Researcher: Y154 catches my eye first: in short-chain dehydrogenases, a tyrosine like this usually belongs to the catalytic machinery. What surrounds it here?

Modeller: The target is a short-chain dehydrogenase/reductase (SDR) from Chloroflexota. Near Y154 lie a greasy loop with F92 and M94, basic residues R39, R42 and R150, and a patch around Q191 and A195. The binder is an 82-residue minibinder with three helices. Structures and outcomes alike are computed, not measured: each effect we discuss rests on how a structure predictor scores the interface.

Researcher: Here are the two starting sequences.

Target: MLNLADQVVVVTGAAGNLGQAVVELFLEAGCRVVALDHRQGRLDAIFPQADDKLHFFEGVDSADREAMLAVAREIISAVGPVDVLVNTVGGFTMGQRVDEITSDTWEHMMNLNVHAFLNAAAAFVPGMVSAGSGKIVTIGAGAALKGGARVGAYSAAKSALLRLTESLAAELKTSHIQVNCVLPGTIDTPQNRQAMPDANFERWVKPEQVAHAILFLSSSAADAITGAAIPVPGG
Starting binder, the first parent sequence: MSEELQELLELYEALLEMASSFFGMIYGGDPKLLEEFIEEFRAAREAFERLAALGDDASEEDLEEARQAFERMMAAFNQLDY

This is the structural model for those sequences.
């Protein structure tokens, strides 16, 4: 039995397809959900119904440390101490061989996949340490486990994220905070169906299935799981 | 296999990774820009699939078509705000 009622959950990248599924599932579980996104106006369009348990903080660039620190103070003041951080912010690029990766491409991948997580951790971990509890879930990819041609900058960034997940988990054990990573397969979304209309959609993972894995890892049922990389590939 | 064909087939494998990493998880921005990108993505995928099917029989025109389709796809991708 998962018990998350009344917990405060911060979801970064909440306007994305996975972020939406996470927000929806955690609201159904009785959580107070704080949705972050760097765009203005997108969260209102995506979540049109009023909900006393859903709070929007828009226009926040996760790669900007000072902005993240400021929004964390606003969240704690307006909503309360944060129990769960679900970090769904990330980015992708392709095309360059490793010997051709430009500084701009490298910085872009590091900003979206690594610095965004580091800034979110800087913003929310101190409160969890003070409380002596917390859950953190990051979103990896198969590319974190093995490189592929022409995706080296992306693969390196996701691999770094996985190592940072492990390091933070080890550092926070004595504070009773667990830090874990999920690695989704191809997610069954309308956009993926449009892009690959001839694919076997039954082999893809549904957004809600990934969100359920995240919910489990965010619950007290997962108190003994930390530093893990958990595949959620579908069928 | 020519070096050009080999390069383009490497880009095809990377394009398949884009579907699992970008479309499913990350993008929450402007639906119109996303629709434009998806159209270019499908065009690039079709051009690469033709190249893969032709193999060493691919002409210079086949290679150029795939390269241009990939460039258009990446231009559309780089306009997305995610």
């Amino acid at each position: 039995m998962l018990n998350l009622a009344d917990q405060v959950v911060v979801v970064t990248g909440a306007a994305g397809n996975l972020g939406q599924a996470v927000v929806e599932l955690f609201l159904e579980a009785g959580c107070r959900v704080v949705a972050l996104d760097h765009r203005q106006g997108r969260l209102d369009a995506i979540f049109p119904q009023a909900d006393d348990k859903l709070h929007f903080f828009e226009g926040v660039d996760s790669a900007d440390r000072e902005a993240m620190l400021a929004v964390a103070r606003e969240i704690i003041s307006a909503v309360g101490p944060v129990d769960v951080l679900v970090n769904t912010v990330g980015g992708f690029t392709m095309g360059q061989r490793v010997d051709e990766i430009t500084s701009d491409t490298w910085e872009h991948m590091m900003n979206l996949n690594v610095h965004a997580f580091l800034n979110a951790a800087a913003a929310f971990v101190p409160g969890m340490v003070s409380a002596g509890s917390g859950k953190i879930v990051t979103i990896g990819a198969g590319a974190a486990l093995k490189g592929g041609a022409r995706v080296g900058a992306y693969s390196a960034a996701k691999s770094a994220l996985l190592r940072l997940t492990e390091s933070l988990a080890a550092e926070l054990k004595t504070s009773h905070i667990q830090v874990n990573c999920v690695l989704p397969g191809t997610i069954d979304t309308p956009q993926n169906r449009q892009a690959m209309p001839d694919a076997n959609f039954e082999r893809w993972v549904k957004p809600e299935q990934v969100a359920h894995a995240i919910l489990f890892l965010s619950s007290s049922a997962a108190d003994a799981i930390t530093g893990a990389a958990i595949p959620v590939p579908g069928g | 296999m020519s070096e050009e064909l080999q390069e383009l087939l490497e880009l095809y494998e990377a394009l398949l990774e884009m579907a699992s990493s970008f479309f499913g998880m990350i993008y929450g921005g402007d639906p119109k820009l996303l629709e434009e990108f998806i159209e270019e993505f499908r065009a690039a995928r079709e051009a690469f699939e033709r190249l893969a099917a032709l193999g060493d029989d691919a002409s210079e025109e086949d290679l150029e078509e795939a390269r241009q389709a990939f460039e258009r796809m990446m231009a559309a991708f780089n306009q997305l705000d995610y």

Researcher: The first variant pairs two swaps, E17Q and I38L. In the parent sequence, helix 1's E17 touches the target's F92, and helix 2's I38 packs against Q191, Q194 and A195. What happens?

Modeller: It ranks level with the parent sequence in silico, so the parent stays. Q17 leans on the target's V151 instead of F92, while L38 keeps Q191 and Q194 but loses A195. Both swaps are modest in size, and I38L stays greasy, which probably explains the small effect.

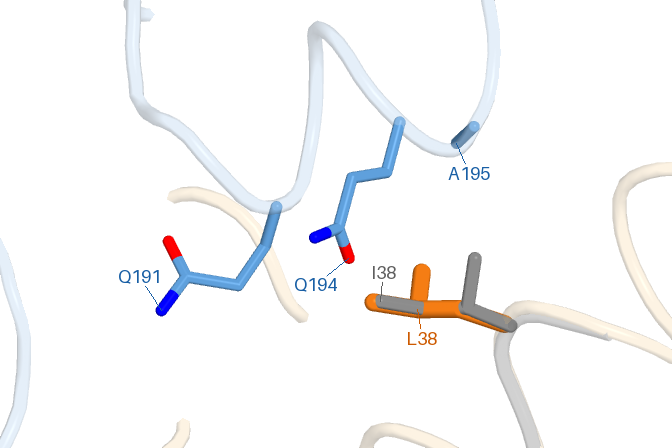
Close-up of the I38L swap, with the old side chain in gray, the new one in orange and the target's Q191, Q194 and A195 in blue. These views use one predicted model apiece and draw its polar contacts as dashes; the text goes by what most predictions agree on, which may be fewer bonds.

Researcher: Next is G28S, in the loop after helix 1. G28's backbone hydrogen-bonds to the target's R42. Does a small hydroxyl side chain matter?

Modeller: Not by the model: predicted binding is essentially unchanged, and the parent sequence stands. S28 rests on the target's A15 but loses the R42 bond. Elsewhere, the binder's D81 gains a salt bridge with R39 as F23 gives up a bond to N17. Gains and losses may simply offset each other.

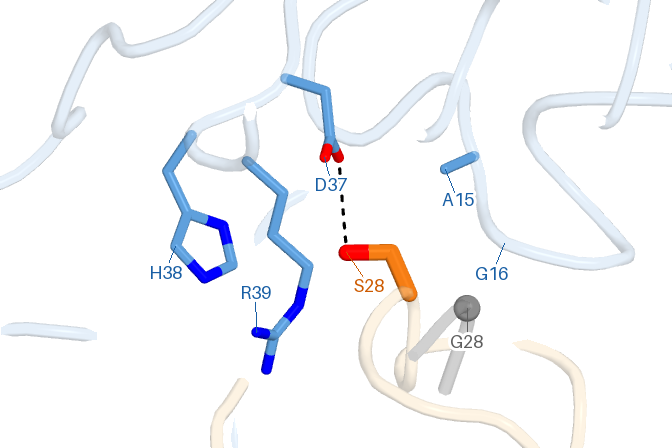
Close-up of the G28S swap beside the target's A15, G16, D37, H38 and R39.

Researcher: Then F70I, on helix 3. F70 packs against the target's M94. Can a smaller, non-aromatic side chain do the same job?

Modeller: It appears so. The variant is about as likely to bind as the parent sequence, by the model, and isn't carried forward. I70 still covers M94, so a greasy side chain of either shape seems to satisfy that residue.

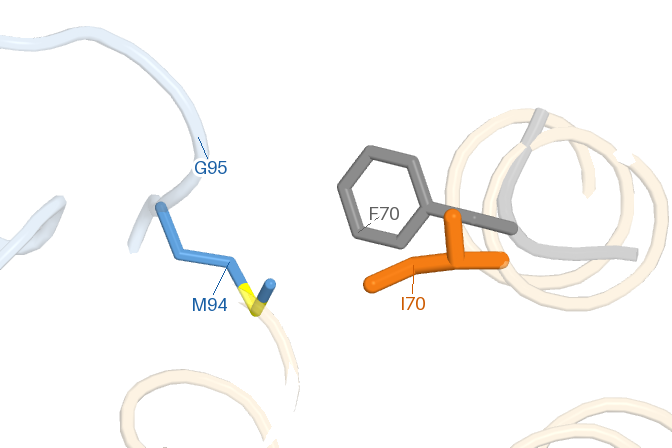
Close-up of the F70I swap beside the target's M94 and G95.

Researcher: The next variant combines F41Q and Y82R. F41, on helix 2, sits against the target's A195. Y82, near the binder's end, packs on G91 and L112, and its side chain hydrogen-bonds to F92's backbone.

Modeller: This one underperforms the parent sequence in silico by a wide margin, so the parent remains. Q41 still reaches A195, but R82 turns to a salt bridge with the target's D104 and packs on H108. The whole binder shifts, and E7 loses its salt bridge with R150. Either swap could be to blame; the pair doesn't separate them.

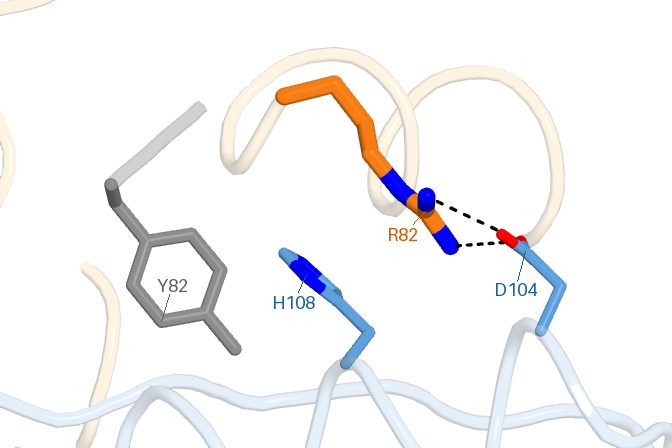
Close-up of the Y82R swap beside the target's D104 and H108, with the old binder laid onto the new pose.

Researcher: G24S is another loop swap. G24 only grazes the target's N17, L18, I187, T189 and N192.

Modeller: Predicted binding holds steady, with no gain to carry forward. That is instructive, because S24 makes new hydrogen bonds to I187's backbone and to N192. Meanwhile, the binder's R42 loses its bond to Q194's backbone. Extra polar contacts don't guarantee a better rank.

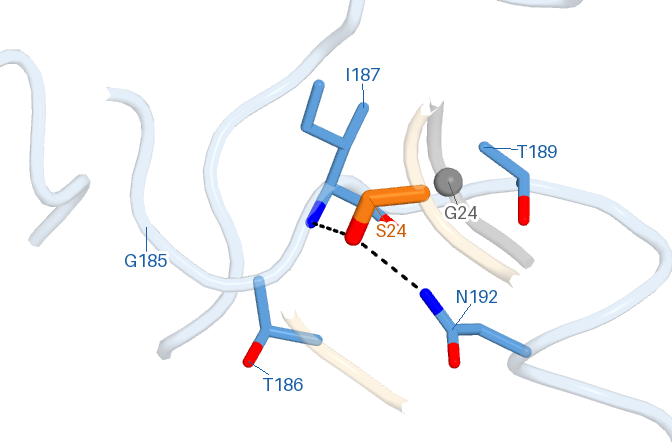
Close-up of the G24S swap beside the target's G185, T186, I187, T189 and N192.

Researcher: What about Y27N? The loop residue Y27 lies close to the target's A15, G16 and N17 but makes little real contact.

Modeller: This variant ranks better than its parent in silico, and N27 is carried forward into a new parent sequence. N27 packs on A15, its side chain hydrogen-bonds to the target's R39, and its backbone bonds to R42. A compact polar side chain probably suits this polar, basic corner better than a large aromatic ring.

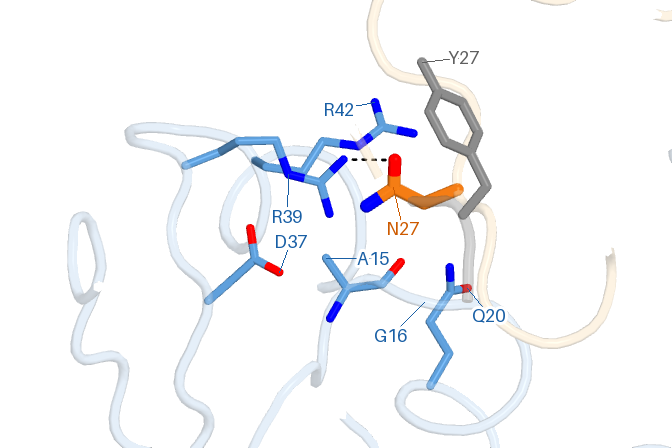
Close-up of the Y27N swap beside the target's A15, G16, Q20, D37, R39 and R42.

Researcher: With N27 in place, F77N puts the same residue type on helix 3, where F77 packs against the target's F92.

Modeller: The swap is predicted to impair binding severely, and the parent sequence is kept. N77 scarcely meets F92, and the binder's E17 and S21 lose their contacts with that phenylalanine too. The likely reason is polarity: asparagine is a poor replacement for a greasy ring facing another ring.

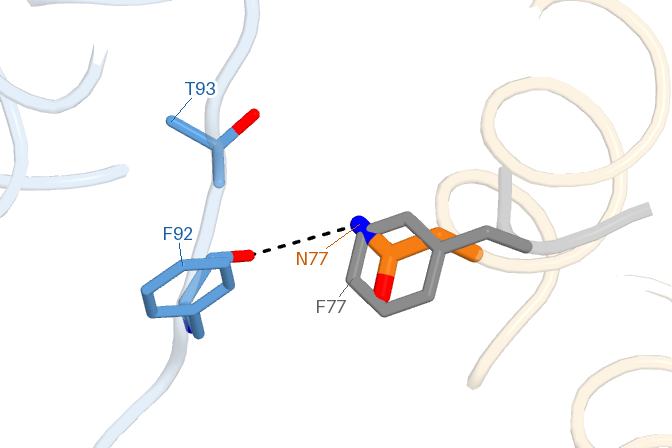
Close-up of the F77N swap beside the target's F92 and T93.

Researcher: A14R replaces one of the smallest side chains with one of the longest. A14, on helix 1, packs on the target's M94.

Modeller: By the model, the variant is far less likely to bind than the parent sequence, which stays. R14 does touch M94 and V151, but E10 loses its salt bridge with the target's R150 and its contact with A149. A bulky positive charge close to R150 is a plausible cause.

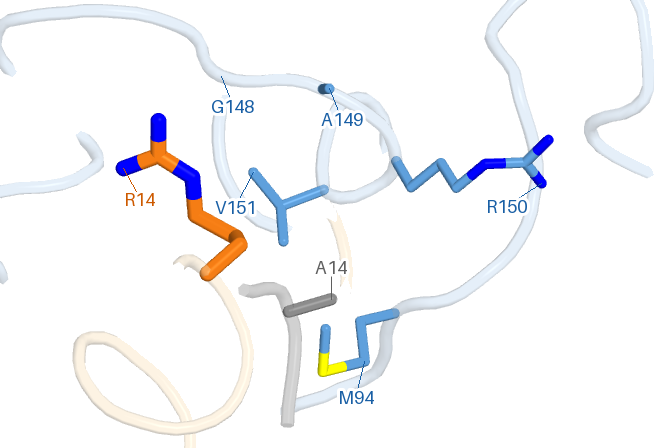
Close-up of the A14R swap beside the target's M94, G148, A149, R150 and V151.

Researcher: Now S21L with R42I, both on the binder. S21 packs on the target's F92 and Y154 and hydrogen-bonds to Y154. The side chain of the binder's R42 bonds to Q194's backbone and packs on A195 and P197.

Modeller: The pair ranks far worse in silico, and neither swap is kept. L21 packs on A141 and Y154 but can't hydrogen-bond through its side chain; I42 packs on Q194 and A195 with the same limitation. Losing polar partners may explain the drop, though how much each swap costs is unknown.

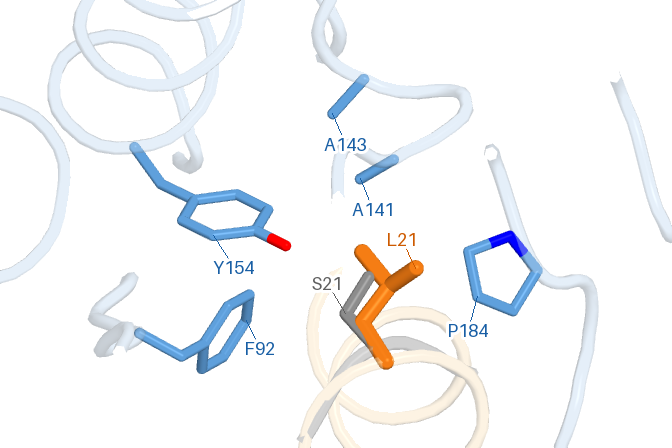
Close-up of the S21L swap beside the target's F92, A141, A143, Y154 and P184.

Researcher: D81T is a single swap near the binder's end. D81's side chain bonds to the target's H38, and its backbone bonds to R39.

Modeller: It is predicted to impair binding, plainly though not as drastically as the last variant, and the parent sequence stands. T81 settles into no lasting contact with the target. Threonine lacks aspartate's negative charge, which probably matters beside a basic residue like R39.

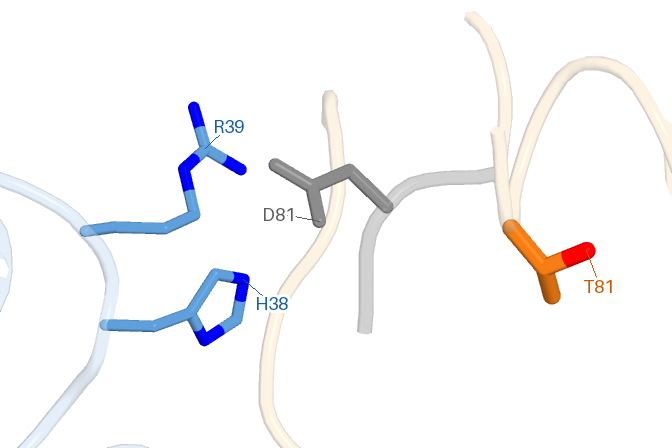
Close-up of the D81T swap beside the target's H38 and R39.

Researcher: E17L and G28D come together. E17 now packs on both F92 and V151 of the target, while G28 only brushes R42.

Modeller: There is no meaningful difference from the parent sequence in the predictions, so nothing is carried forward. L17 keeps both F92 and V151, and D28 gains a backbone hydrogen bond to the target's R42. Position 17 seems not to depend on its charge, although a paired swap could hide opposing effects.

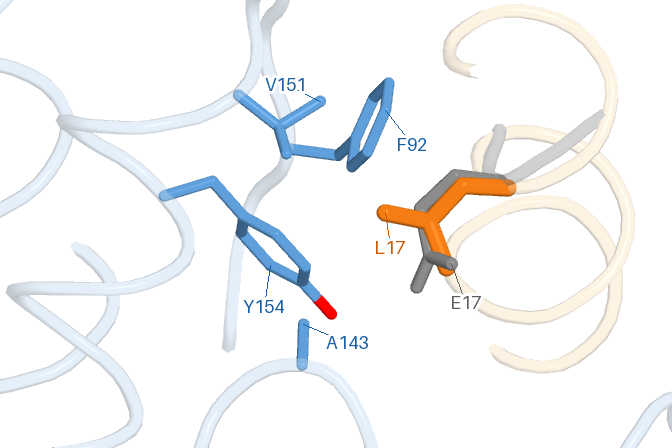
Close-up of the E17L swap beside the target's F92, A143, V151 and Y154.

Researcher: L34I is subtle: same size, different branching. L34, on helix 2, lightly touches the target's Q191.

Modeller: The model can't tell the two apart, and the parent sequence is retained. I34 makes the same light contact with Q191. A similar greasy side chain at the interface's margin would be expected to change little.

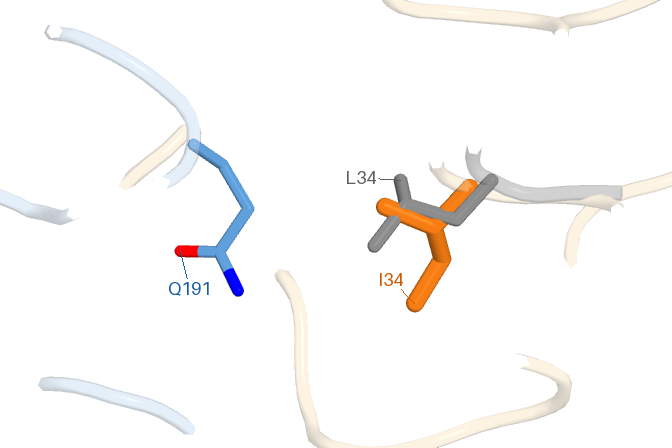
Close-up of the L34I swap beside the target's Q191.

Researcher: I26L and F41I also look conservative. I26 packs on the target's Q191 and has a backbone bond to N17; F41 packs on A195 and M196.

Modeller: Even so, the variant underperforms the parent sequence heavily in silico and is dropped. L26 keeps a backbone bond to N17 but loses Q191; I41 keeps A195 but loses M196. E7 also loses its salt bridge with R150. Poorer side-chain fit is a reasonable guess, but the contacts don't say which swap does the damage.

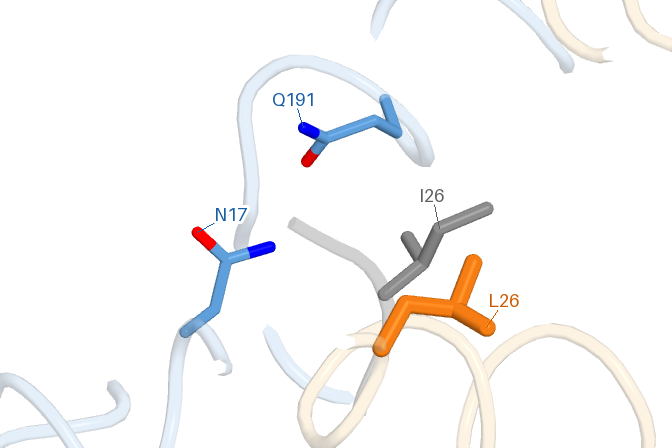
Close-up of the I26L swap beside the target's N17 and Q191.

Researcher: Then F41Y with M74I. F41 has the same two neighbors as before, and M74, on helix 3, packs on the target's M94.

Modeller: Predicted binding is on a par with the parent sequence, which stays in place. Y41 keeps A195 and M196, and I74 keeps M94. The pose shifts and E7's salt bridge with R150 disappears here too, so that loss alone is unlikely to explain the previous variant's fall. Keeping an aromatic ring at 41 may help.

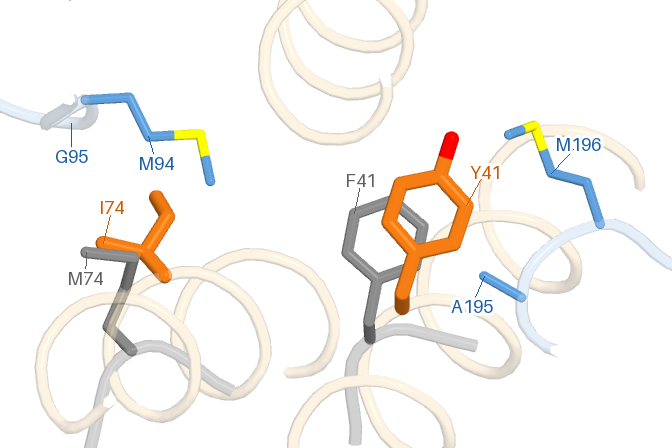
Close-up of the F41Y and M74I swaps beside the target's M94, G95, A195 and M196.

Researcher: E17V and S21D sit one turn apart on helix 1. E17 packs on the target's F92 and V151; S21 packs on F92 and Y154 and hydrogen-bonds to Y154.

Modeller: The pair outperforms the parent sequence in silico, and both swaps are carried forward. V17 keeps F92 and V151, while D21 keeps its bond to Y154. M25 also reaches F92. A greasy residue facing greasy neighbors and a polar one facing Y154 make chemical sense, but the credit can't be divided.

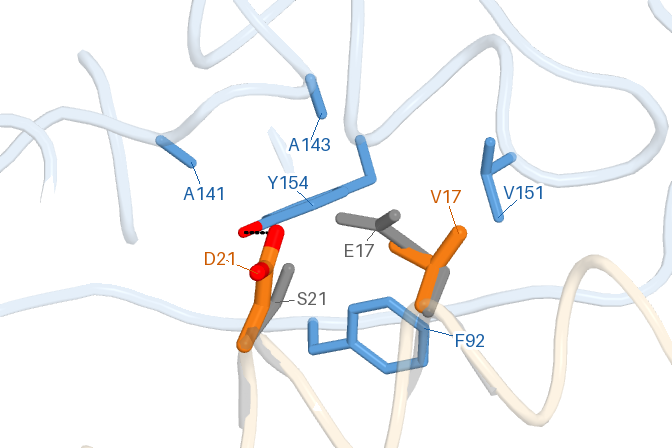
Close-up of the E17V and S21D swaps beside the target's F92, A141, A143, V151 and Y154.

Researcher: So which design finishes on top?

Modeller: The one carrying Y27N, E17V and S21D. It is predicted to be a far better binder than the starting design, and its modelled interface is confident. Whether it binds in reality is unknown.

Final binder: MSEELQELLELYEALLVMASDFFGMINGGDPKLLEEFIEEFRAAREAFERLAALGDDASEEDLEEARQAFERMMAAFNQLDY

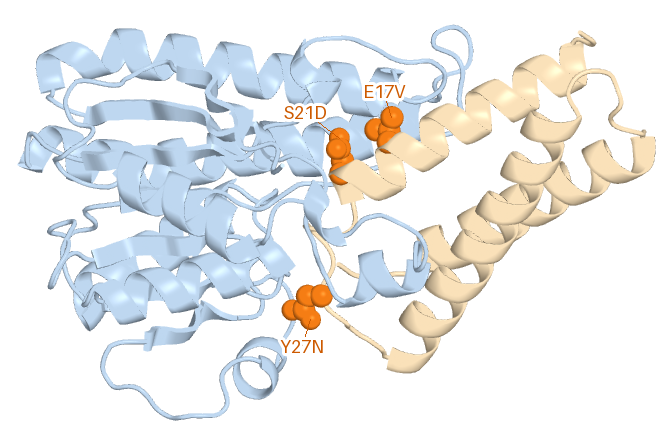
The whole final complex, with the target in pale blue, the binder in pale orange and the side chains that differ from the start as orange spheres.

Researcher: What does this target want from a binder?

Modeller: The predictions favor greasy side chains against F92 and M94. Position 77 needs one, and asparagine there is costly; 70 accepts phenylalanine or isoleucine. Position 14 should stay small and uncharged beside R150.

Around the target's basic H38 and R39, they favor aspartate at 81 and compact, polar asparagine at 27. Facing Y154, position 21 does well with a side chain that can hydrogen-bond, serine or aspartate; leucine appears only in a failing pair.

Researcher: And the less certain positions?

Modeller: At 41, facing A195, an aromatic ring looks safest, since glutamine and isoleucine both sit in poor variants, each with a second swap. Y82 looks worth keeping for the same guarded reason. Position 17 tolerates several side chains, with valine in the improved pair. Positions 24, 28 and 34 barely respond to the swaps tried. Above all, avoid putting polar residues against F92 or positive charge near R150, and don't count a new contact as a gain in itself.